A loop arginine, surrounded by glutamates from the binder, was the most distinctive residue of this site on a uracil DNA glycosylase superfamily protein from an unclassified Geodermatophilus. The binder was a helical miniprotein of 78 residues. All structures were computed, and each shift in binding reflects how a structure prediction model rated that variant's interface, not a measurement.

Target sequence: MSAPPRVRGVRNRLAYAEGTLLDERIVPGSVTARHARLGEPHVAELNRWARDVAAAERRRVPFLDPESGGAAARVLVLLQDPSEVAAHGSRLISRHNNDMTAANTHRISTEVGLPHATTVHWNVVPWWVADPAIPAGERLGLSAAARRARPHLGTLLGLLPDVRVVVLLGRLAQQAWDASGLRPGSREVLRAPHPSPQAIHQTDPATGRRNGDVLRDVLAEAAAQVR

Starting binder: MMTEEEIREELLELLEEVLRNAREFGLYDEDNDRINKAGVRKILKLYYKDEFEEEDYPRVERALDEFMDNLLEYFRRR

Computed backbone of the complex, before any changes:
Amino acid sequence: MSAPPRVRGVRNRLAYAEGTLLDERIVPGSVTARHARLGEPHVAELNRWARDVAAAERRRVPFLDPESGGAAARVLVLLQDPSEVAAHGSRLISRHNNDMTAANTHRISTEVGLPHATTVHWNVVPWWVADPAIPAGERLGLSAAARRARPHLGTLLGLLPDVRVVVLLGRLAQQAWDASGLRPGSREVLRAPHPSPQAIHQTDPATGRRNGDVLRDVLAEAAAQVR
Amino acid sequence: MMTEEEIREELLELLEEVLRNAREFGLYDEDNDRINKAGVRKILKLYYKDEFEEEDYPRVERALDEFMDNLLEYFRRR
Repeated sequence: MSAPPRVRGVRNRLAYAEGTLLDERIVPGSVTARHARLGEPHVAELNRWARDVAAAERRRVPFLDPESGGAAARVLVLLQDPSEVAAHGSRLISRHNNDMTAANTHRISTEVGLPHATTVHWNVVPWWVADPAIPAGERLGLSAAARRARPHLGTLLGLLPDVRVVVLLGRLAQQAWDASGLRPGSREVLRAPHPSPQAIHQTDPATGRRNGDVLRDVLAEAAAQVR
Repeated sequence: MMTEEEIREELLELLEEVLRNAREFGLYDEDNDRINKAGVRKILKLYYKDEFEEEDYPRVERALDEFMDNLLEYFRRR
């Protein structure tokens, strides 16, 4: 069995093969076409919320992906804050973005039967905390940013009435969630390693388990809980 | 097998992704305004399995040497 040929600049090979990759350099029109759908019923209120947060905080806030479950999602998947690709490239939070974190998230979620339509992907802090466009005197550390973001995250949870499971990916997302003080209500909160290559290729010496395998098991558990 | 130009372009994109996460992974010393060069190289190797064929790794390492003196410049652009 041969591996598929590499395509230059494609990090998210599964999204590329599916025709869902969000990268205008690779697939011209891909981001534009996805942005044309920001007003679809399942994401319209969420994306109005994202605009309101951007205005209130005076920060760049990307949009929620119409390929996700949006308001019908049963699993909310959180990283700490937007990546540069999400903040300045596609301007969407999506497992279809062309970066290794999105690629691993999409691949592993697909492998365990957690479809994009069952999930919504977002961040504990809606804006890129380390964005160089933020003046140095205005830039907050992650914990302070998470406390400032708490009311917004609380509003977001109210817009996601069907979410029963929240998955926190990576130690910094988990620290930001804890620092925010947000209570999940009846939702279960699961904690998993970060999907970046730095994290998934590491082995926990205490358990002997690879972080990628733990991530896979947690995403599989999320999928099982919302069936 | 990739060309030298393809290797350089892919490597720069991966390097910028590593540097974007430099604070998360402890690669940036804020007090001294320095990037841990050995740490960057070590972490970048974790991407190699996903982005390059093993036959290209020595040329990838050689191309990376060309970027090492400018890490702070690349970091600041992120």

In the starting design, binder Glu10, Glu13 and Glu51 formed salt bridges with that arginine, Arg11. Binder Glu17 met target Met100, while the binder's second helix lay against target Pro197, Gln198 and His201. Each variant was made from the current lead, the best design so far, and compared with it.

## Variant 1: positions 10 and 51

E10A/E51D was a poorer predicted binder. Both glutamates had paired with target Arg11. Removing one charge and shortening the other side chain may have weakened that pairing, although the new pose was too uncertain to tell.

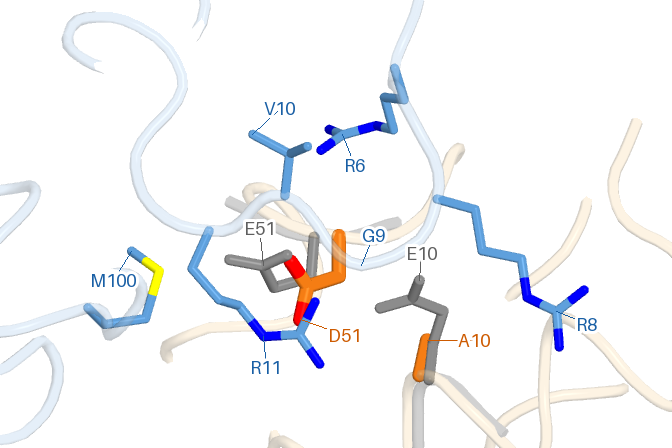
E10A/E51D overlaid on the earlier pose near target Arg6 and Arg11, with old side chains gray, new ones orange and target residues blue. Here and below, any dashes link polar atoms that lie close in one sampled model; only those that persist from model to model count as bonds in the text.

## Variant 2: along the first helix

With E9N/E17L/E24D, predicted affinity was lower. Binder Glu9 had paired with target Arg8, Glu17 had hydrogen-bonded to the backbone of target Met100, and Glu24 had touched target Leu172. No reliable pose emerged, but asparagine cannot keep that salt bridge, nor leucine that hydrogen bond.

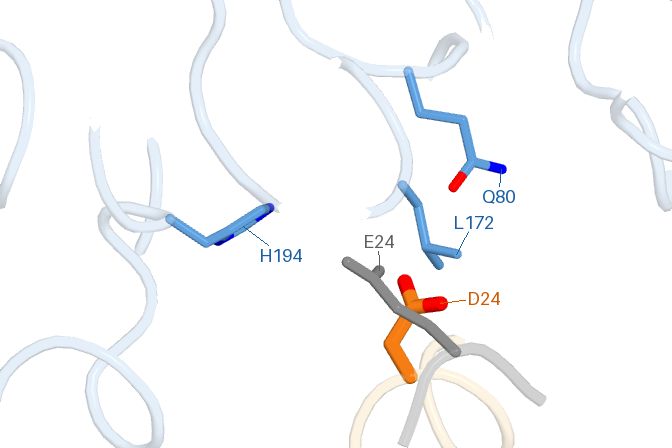
E24D beside target Gln80, Leu172 and His194.

## Variant 3: positions 9, 14 and 50

E9D/L14E/D50E was predicted to bind more weakly. It shortened the partner of target Arg8, put a charge where leucine had rested on target Arg11, and lengthened an aspartate at the interface's edge. Without a dependable pose, the effects could not be separated.

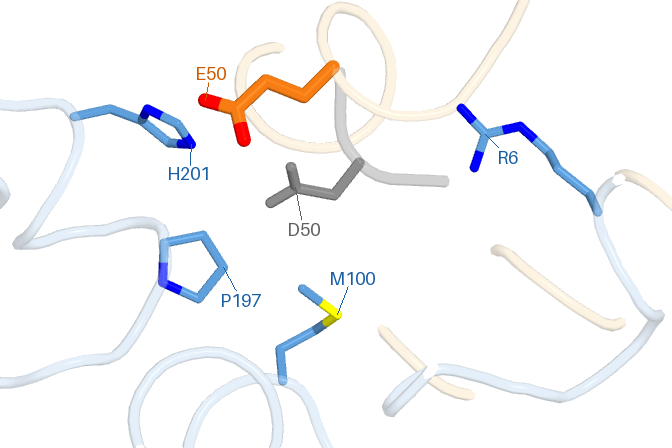
D50E overlaid on the earlier pose near target Arg6 and His201.

## Variant 4: lysine at 14

L14K alone gave weaker predicted binding. The lysine's placement was uncertain, but it probably traded leucine's nonpolar contact with target Arg11 for repulsion between positive charges.

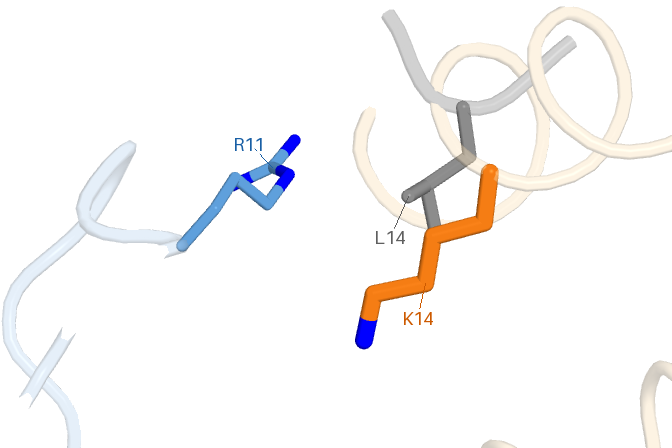
L14K beside target Arg11.

## Variant 5: phenylalanine at 46

L46F was predicted to bind more tightly and became the current lead. Leucine had reached only target His201, whereas phenylalanine also covered target Pro197, Gln198 and Gln202. The broad ring apparently fitted this surface better.

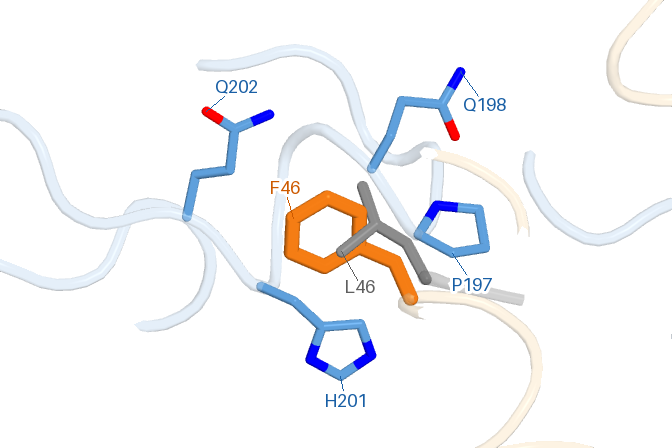
L46F with target Pro197, Gln198, His201 and Gln202.

## Variant 6: positions 2, 16, 21 and 27

For M2L/E16S/N21D/L27N, predicted affinity was higher, and all four changes were carried forward. None of the old residues had held a steady target contact. Binder Asp21, a good hydrogen-bond acceptor, now bonded to target Ser196 and Gln198, and Ser16 bonded to target Glu84, which a glutamate would tend to repel. Binder Leu2 and Asn27 only grazed the target. The new hydrogen bonds were a plausible explanation, though no change was tested alone.

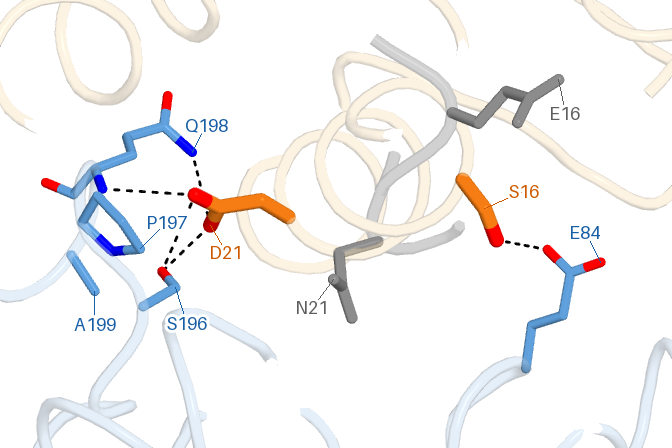
N21D and E16S near target Glu84, Ser196 and Gln198, with the old binder overlaid on the new pose.

## Variant 7: positions 25, 49 and 51

F25E/K49L/E51Q was a better predicted binder and took over as the current lead. Binder Glu25 gave up the ring's contacts with target Ala199 and Gln202 but hydrogen-bonded to target Gln198. Binder Leu49 leaned on target His201, replacing a backbone bond to target Arg6. Binder Gln51 exchanged a salt bridge for packing against target Arg11 and Met100. The whole pose moved, further blurring each change's share.

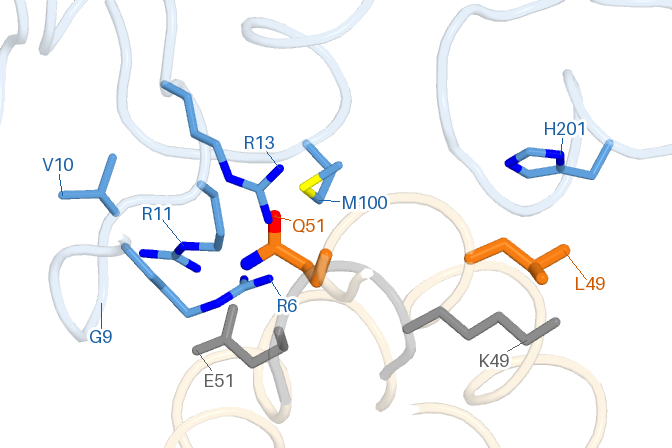
E51Q and K49L with target Arg6, Arg11, Met100 and His201.

## Variant 8: positions 2, 9, 17 and 53

After L2F/E9A/E17K/E53G, predicted binding was much weaker. Binder Ala9 lost the salt bridge to target Arg8, and Lys17 kept none of glutamate's contacts with target Arg11, Asp99 and Met100. Binder Phe2 touched more of the target's arginine-rich loop, but losing three acids probably outweighed that.

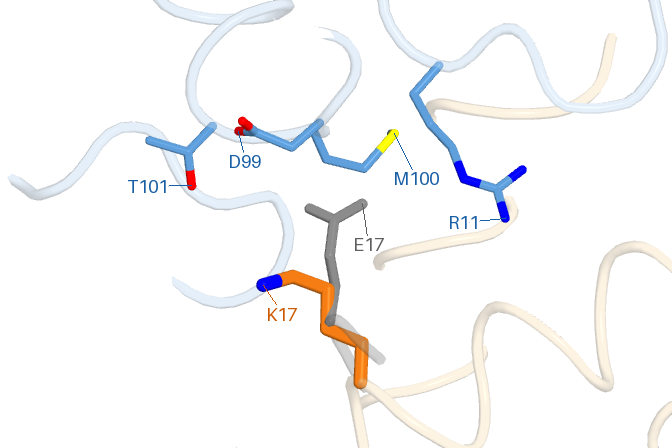
E17K with target Arg11, Asp99 and Met100.

## Variant 9: positions 16, 43 and 46

S16Y/I43L/F46L had far lower predicted affinity. The binder could not be placed reliably. Losing the ring beside target Pro197 and His201 was a likely cause, given variant 5, but the other changes, both at glancing contacts, may have contributed.

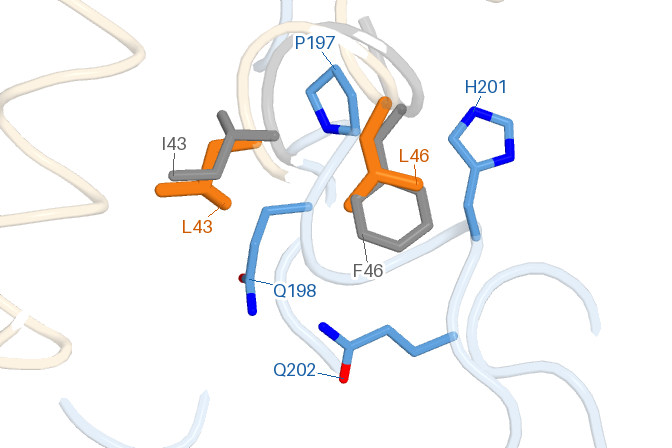
F46L and I43L near target Pro197, Gln198 and His201.

## Variant 10: positions 2, 13, 17 and 50

L2N/E13R/E17L/D50Y was a far poorer predicted binder. In a shifted pose, binder Asn2 left target Arg6, binder Arg13 could not pair with target Arg25, and Leu17 touched target Met100 without the hydrogen bond. Binder Asp50 had hydrogen-bonded to target Asn104 and His201, whereas the bulky tyrosine merely brushed that histidine.

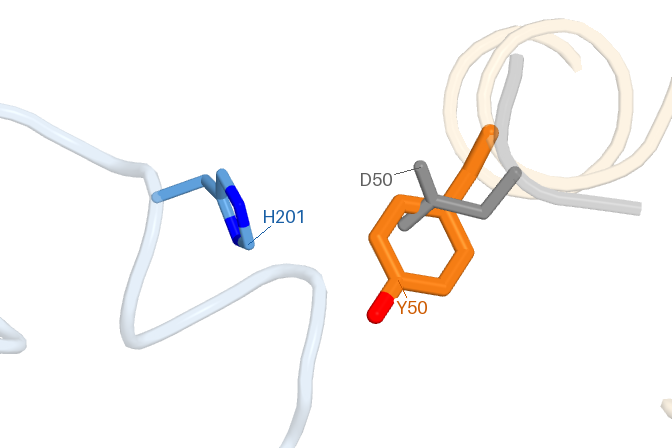
D50Y beside target His201, with the old binder overlaid on the new pose.

## Variant 11: positions 25 and 49

E25R/L49K was predicted to bind much more weakly. The old residues had contacted target Gln198 and His201, and the new arrangement was unresolved. Added positive charge may have been unwelcome at a site rich in arginine.

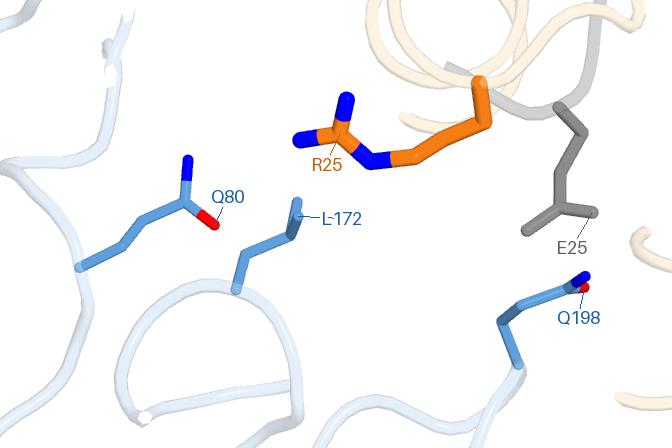
E25R overlaid on the earlier pose near target Gln80, Leu172 and Gln198.

## Variant 12: valine at 50

D50V by itself lowered predicted affinity sharply. No trustworthy pose remained, but valine's side chain cannot reproduce aspartate's hydrogen bonds to target Asn104 and His201. A preference for a short polar group would also fit the variants carrying glutamate or tyrosine here.

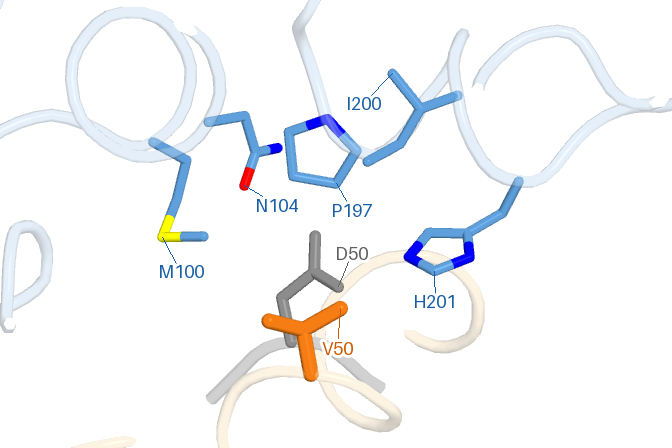
D50V overlaid on the earlier pose near target Met100, Asn104 and His201.

## Variant 13: positions 13 and 20

With E13F/R20Q, predicted binding was weaker. Binder Phe13 lay against target Gly9 and Arg11 and kept a backbone hydrogen bond, but the salt bridge to target Arg25 disappeared. Position 20 made only marginal contact before and after, so the lost pairing was the likelier cause.

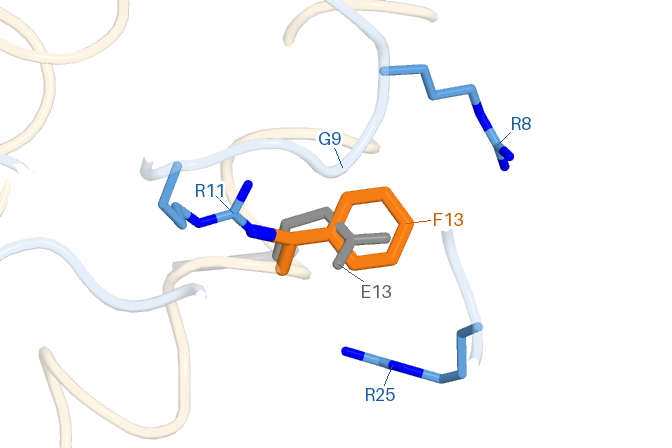
E13F with target Gly9, Arg11 and Arg25.

## Variant 14: positions 10 and 53

E10R/E53N made a much poorer predicted binder. Binder Glu10 had rested on target Arg8 and bonded to the backbone of target Gly9, while Glu53 had skimmed target Arg6. The new contacts were unclear, but reversing a charge beside these arginines plausibly caused repulsion.

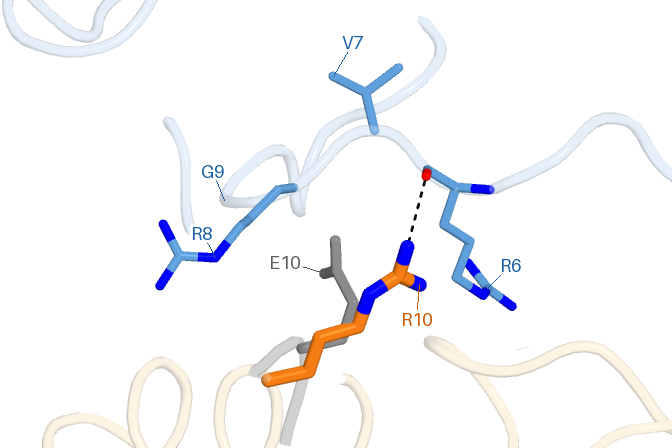
E10R near target Arg6, Arg8 and Gly9.

## Variant 15: positions 9, 47 and 52

For E9Q/Y47F/F52Y, predicted affinity was far lower. The changes neutralized a partner of target Arg8, took the hydroxyl from a ring lying on target Met100 and Pro197, and added one near target Arg6. With no credible pose, the contacts did not explain so large a drop.

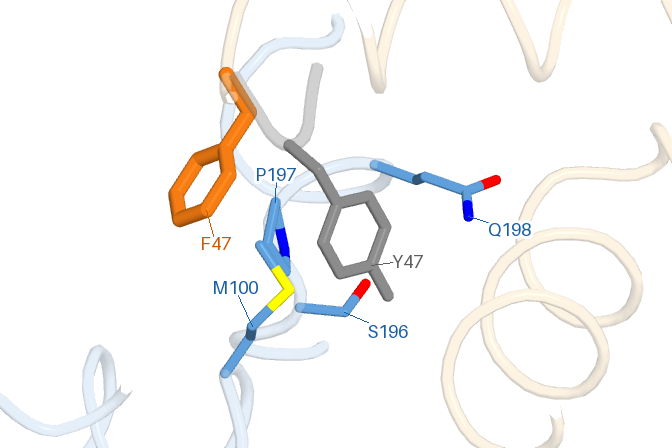
Y47F near target Met100, Pro197 and Gln198.

## Variant 16: positions 44 and 53

L44F/E53D gave stronger predicted binding and became the current lead. Binder Asp53 formed a salt bridge with target Arg6, which the longer glutamate had scarcely touched. The pose shifted, and binder Glu6 and Glu10 paired with target Arg8. Position 44 had no steady target contact either way, though an indirect effect remained possible.

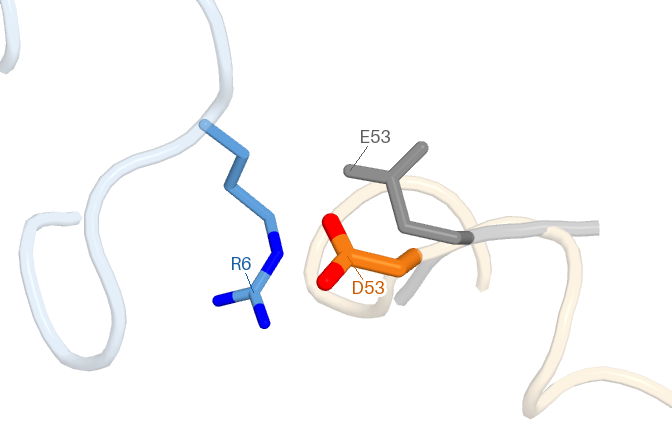
E53D beside target Arg6, with the old binder overlaid on the new pose.

## Variant 17: positions 43, 72 and 78

I43T/L72P/R78Y was predicted to bind more weakly. Binder Thr43 gained a hydrogen bond to target Gln198, but Tyr78 lost arginine's salt bridge to target Glu84, and Asp21 lost its bond to target Ser196. Away from the interface, proline may also have disturbed the binder's third helix.

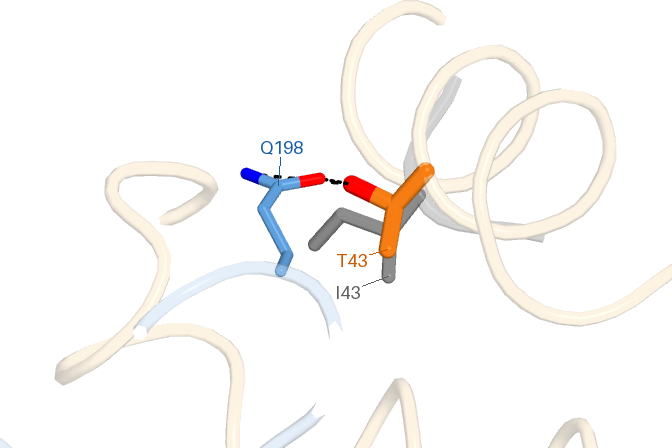
I43T beside target Gln198.

## What the predictions favor

The best design was variant 16, a far better predicted binder than the start. It carried M2L/E16S/N21D/F25E/L27N/L44F/L46F/K49L/E51Q/E53D.

Final binder: MLTEEEIREELLELLSEVLRDAREEGNYDEDNDRINKAGVRKIFKFYYLDQFDEEDYPRVERALDEFMDNLLEYFRRR

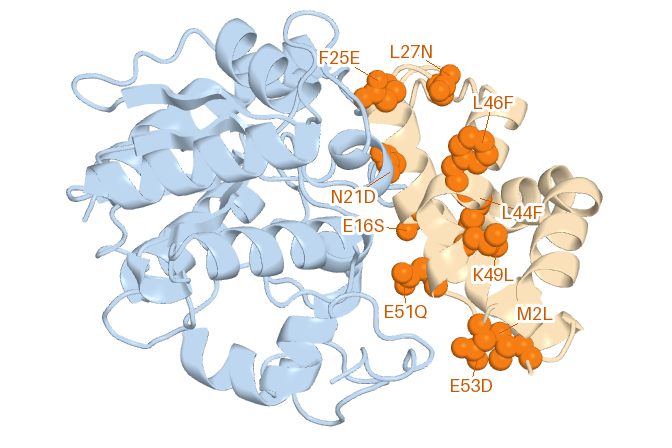
The final complex, with the target pale blue, the binder pale orange and side chains that differ from the start as orange spheres.

The predictions favor an acidic face toward target Arg6, Arg8, Arg11 and Arg25: glutamates at binder positions 6, 9, 10 and 13 and aspartate at 53, alongside nonpolar Leu14 and neutral Gln51. Around target Met100 and Pro197, they favor binder Glu17 for its hydrogen bond to the target backbone, and tyrosines at 47 and 48 for packing. Target Ser196 and Gln198 suit an acceptor such as binder Asp21. Positive charge has a place opposite target Asp81 and Glu84, where binder Arg20, Arg23 and Arg78 formed salt bridges.

Single changes supported binder Leu14, Phe46 and Asp50, although the latter two were not among the final pose's steady contacts. The other preferences rest on grouped changes or modelled contacts alone. The predictions argue against placing positive charge near the target's arginines, removing the acids that pair with them, shrinking the ring at 46, or making position 50 hydrophobic.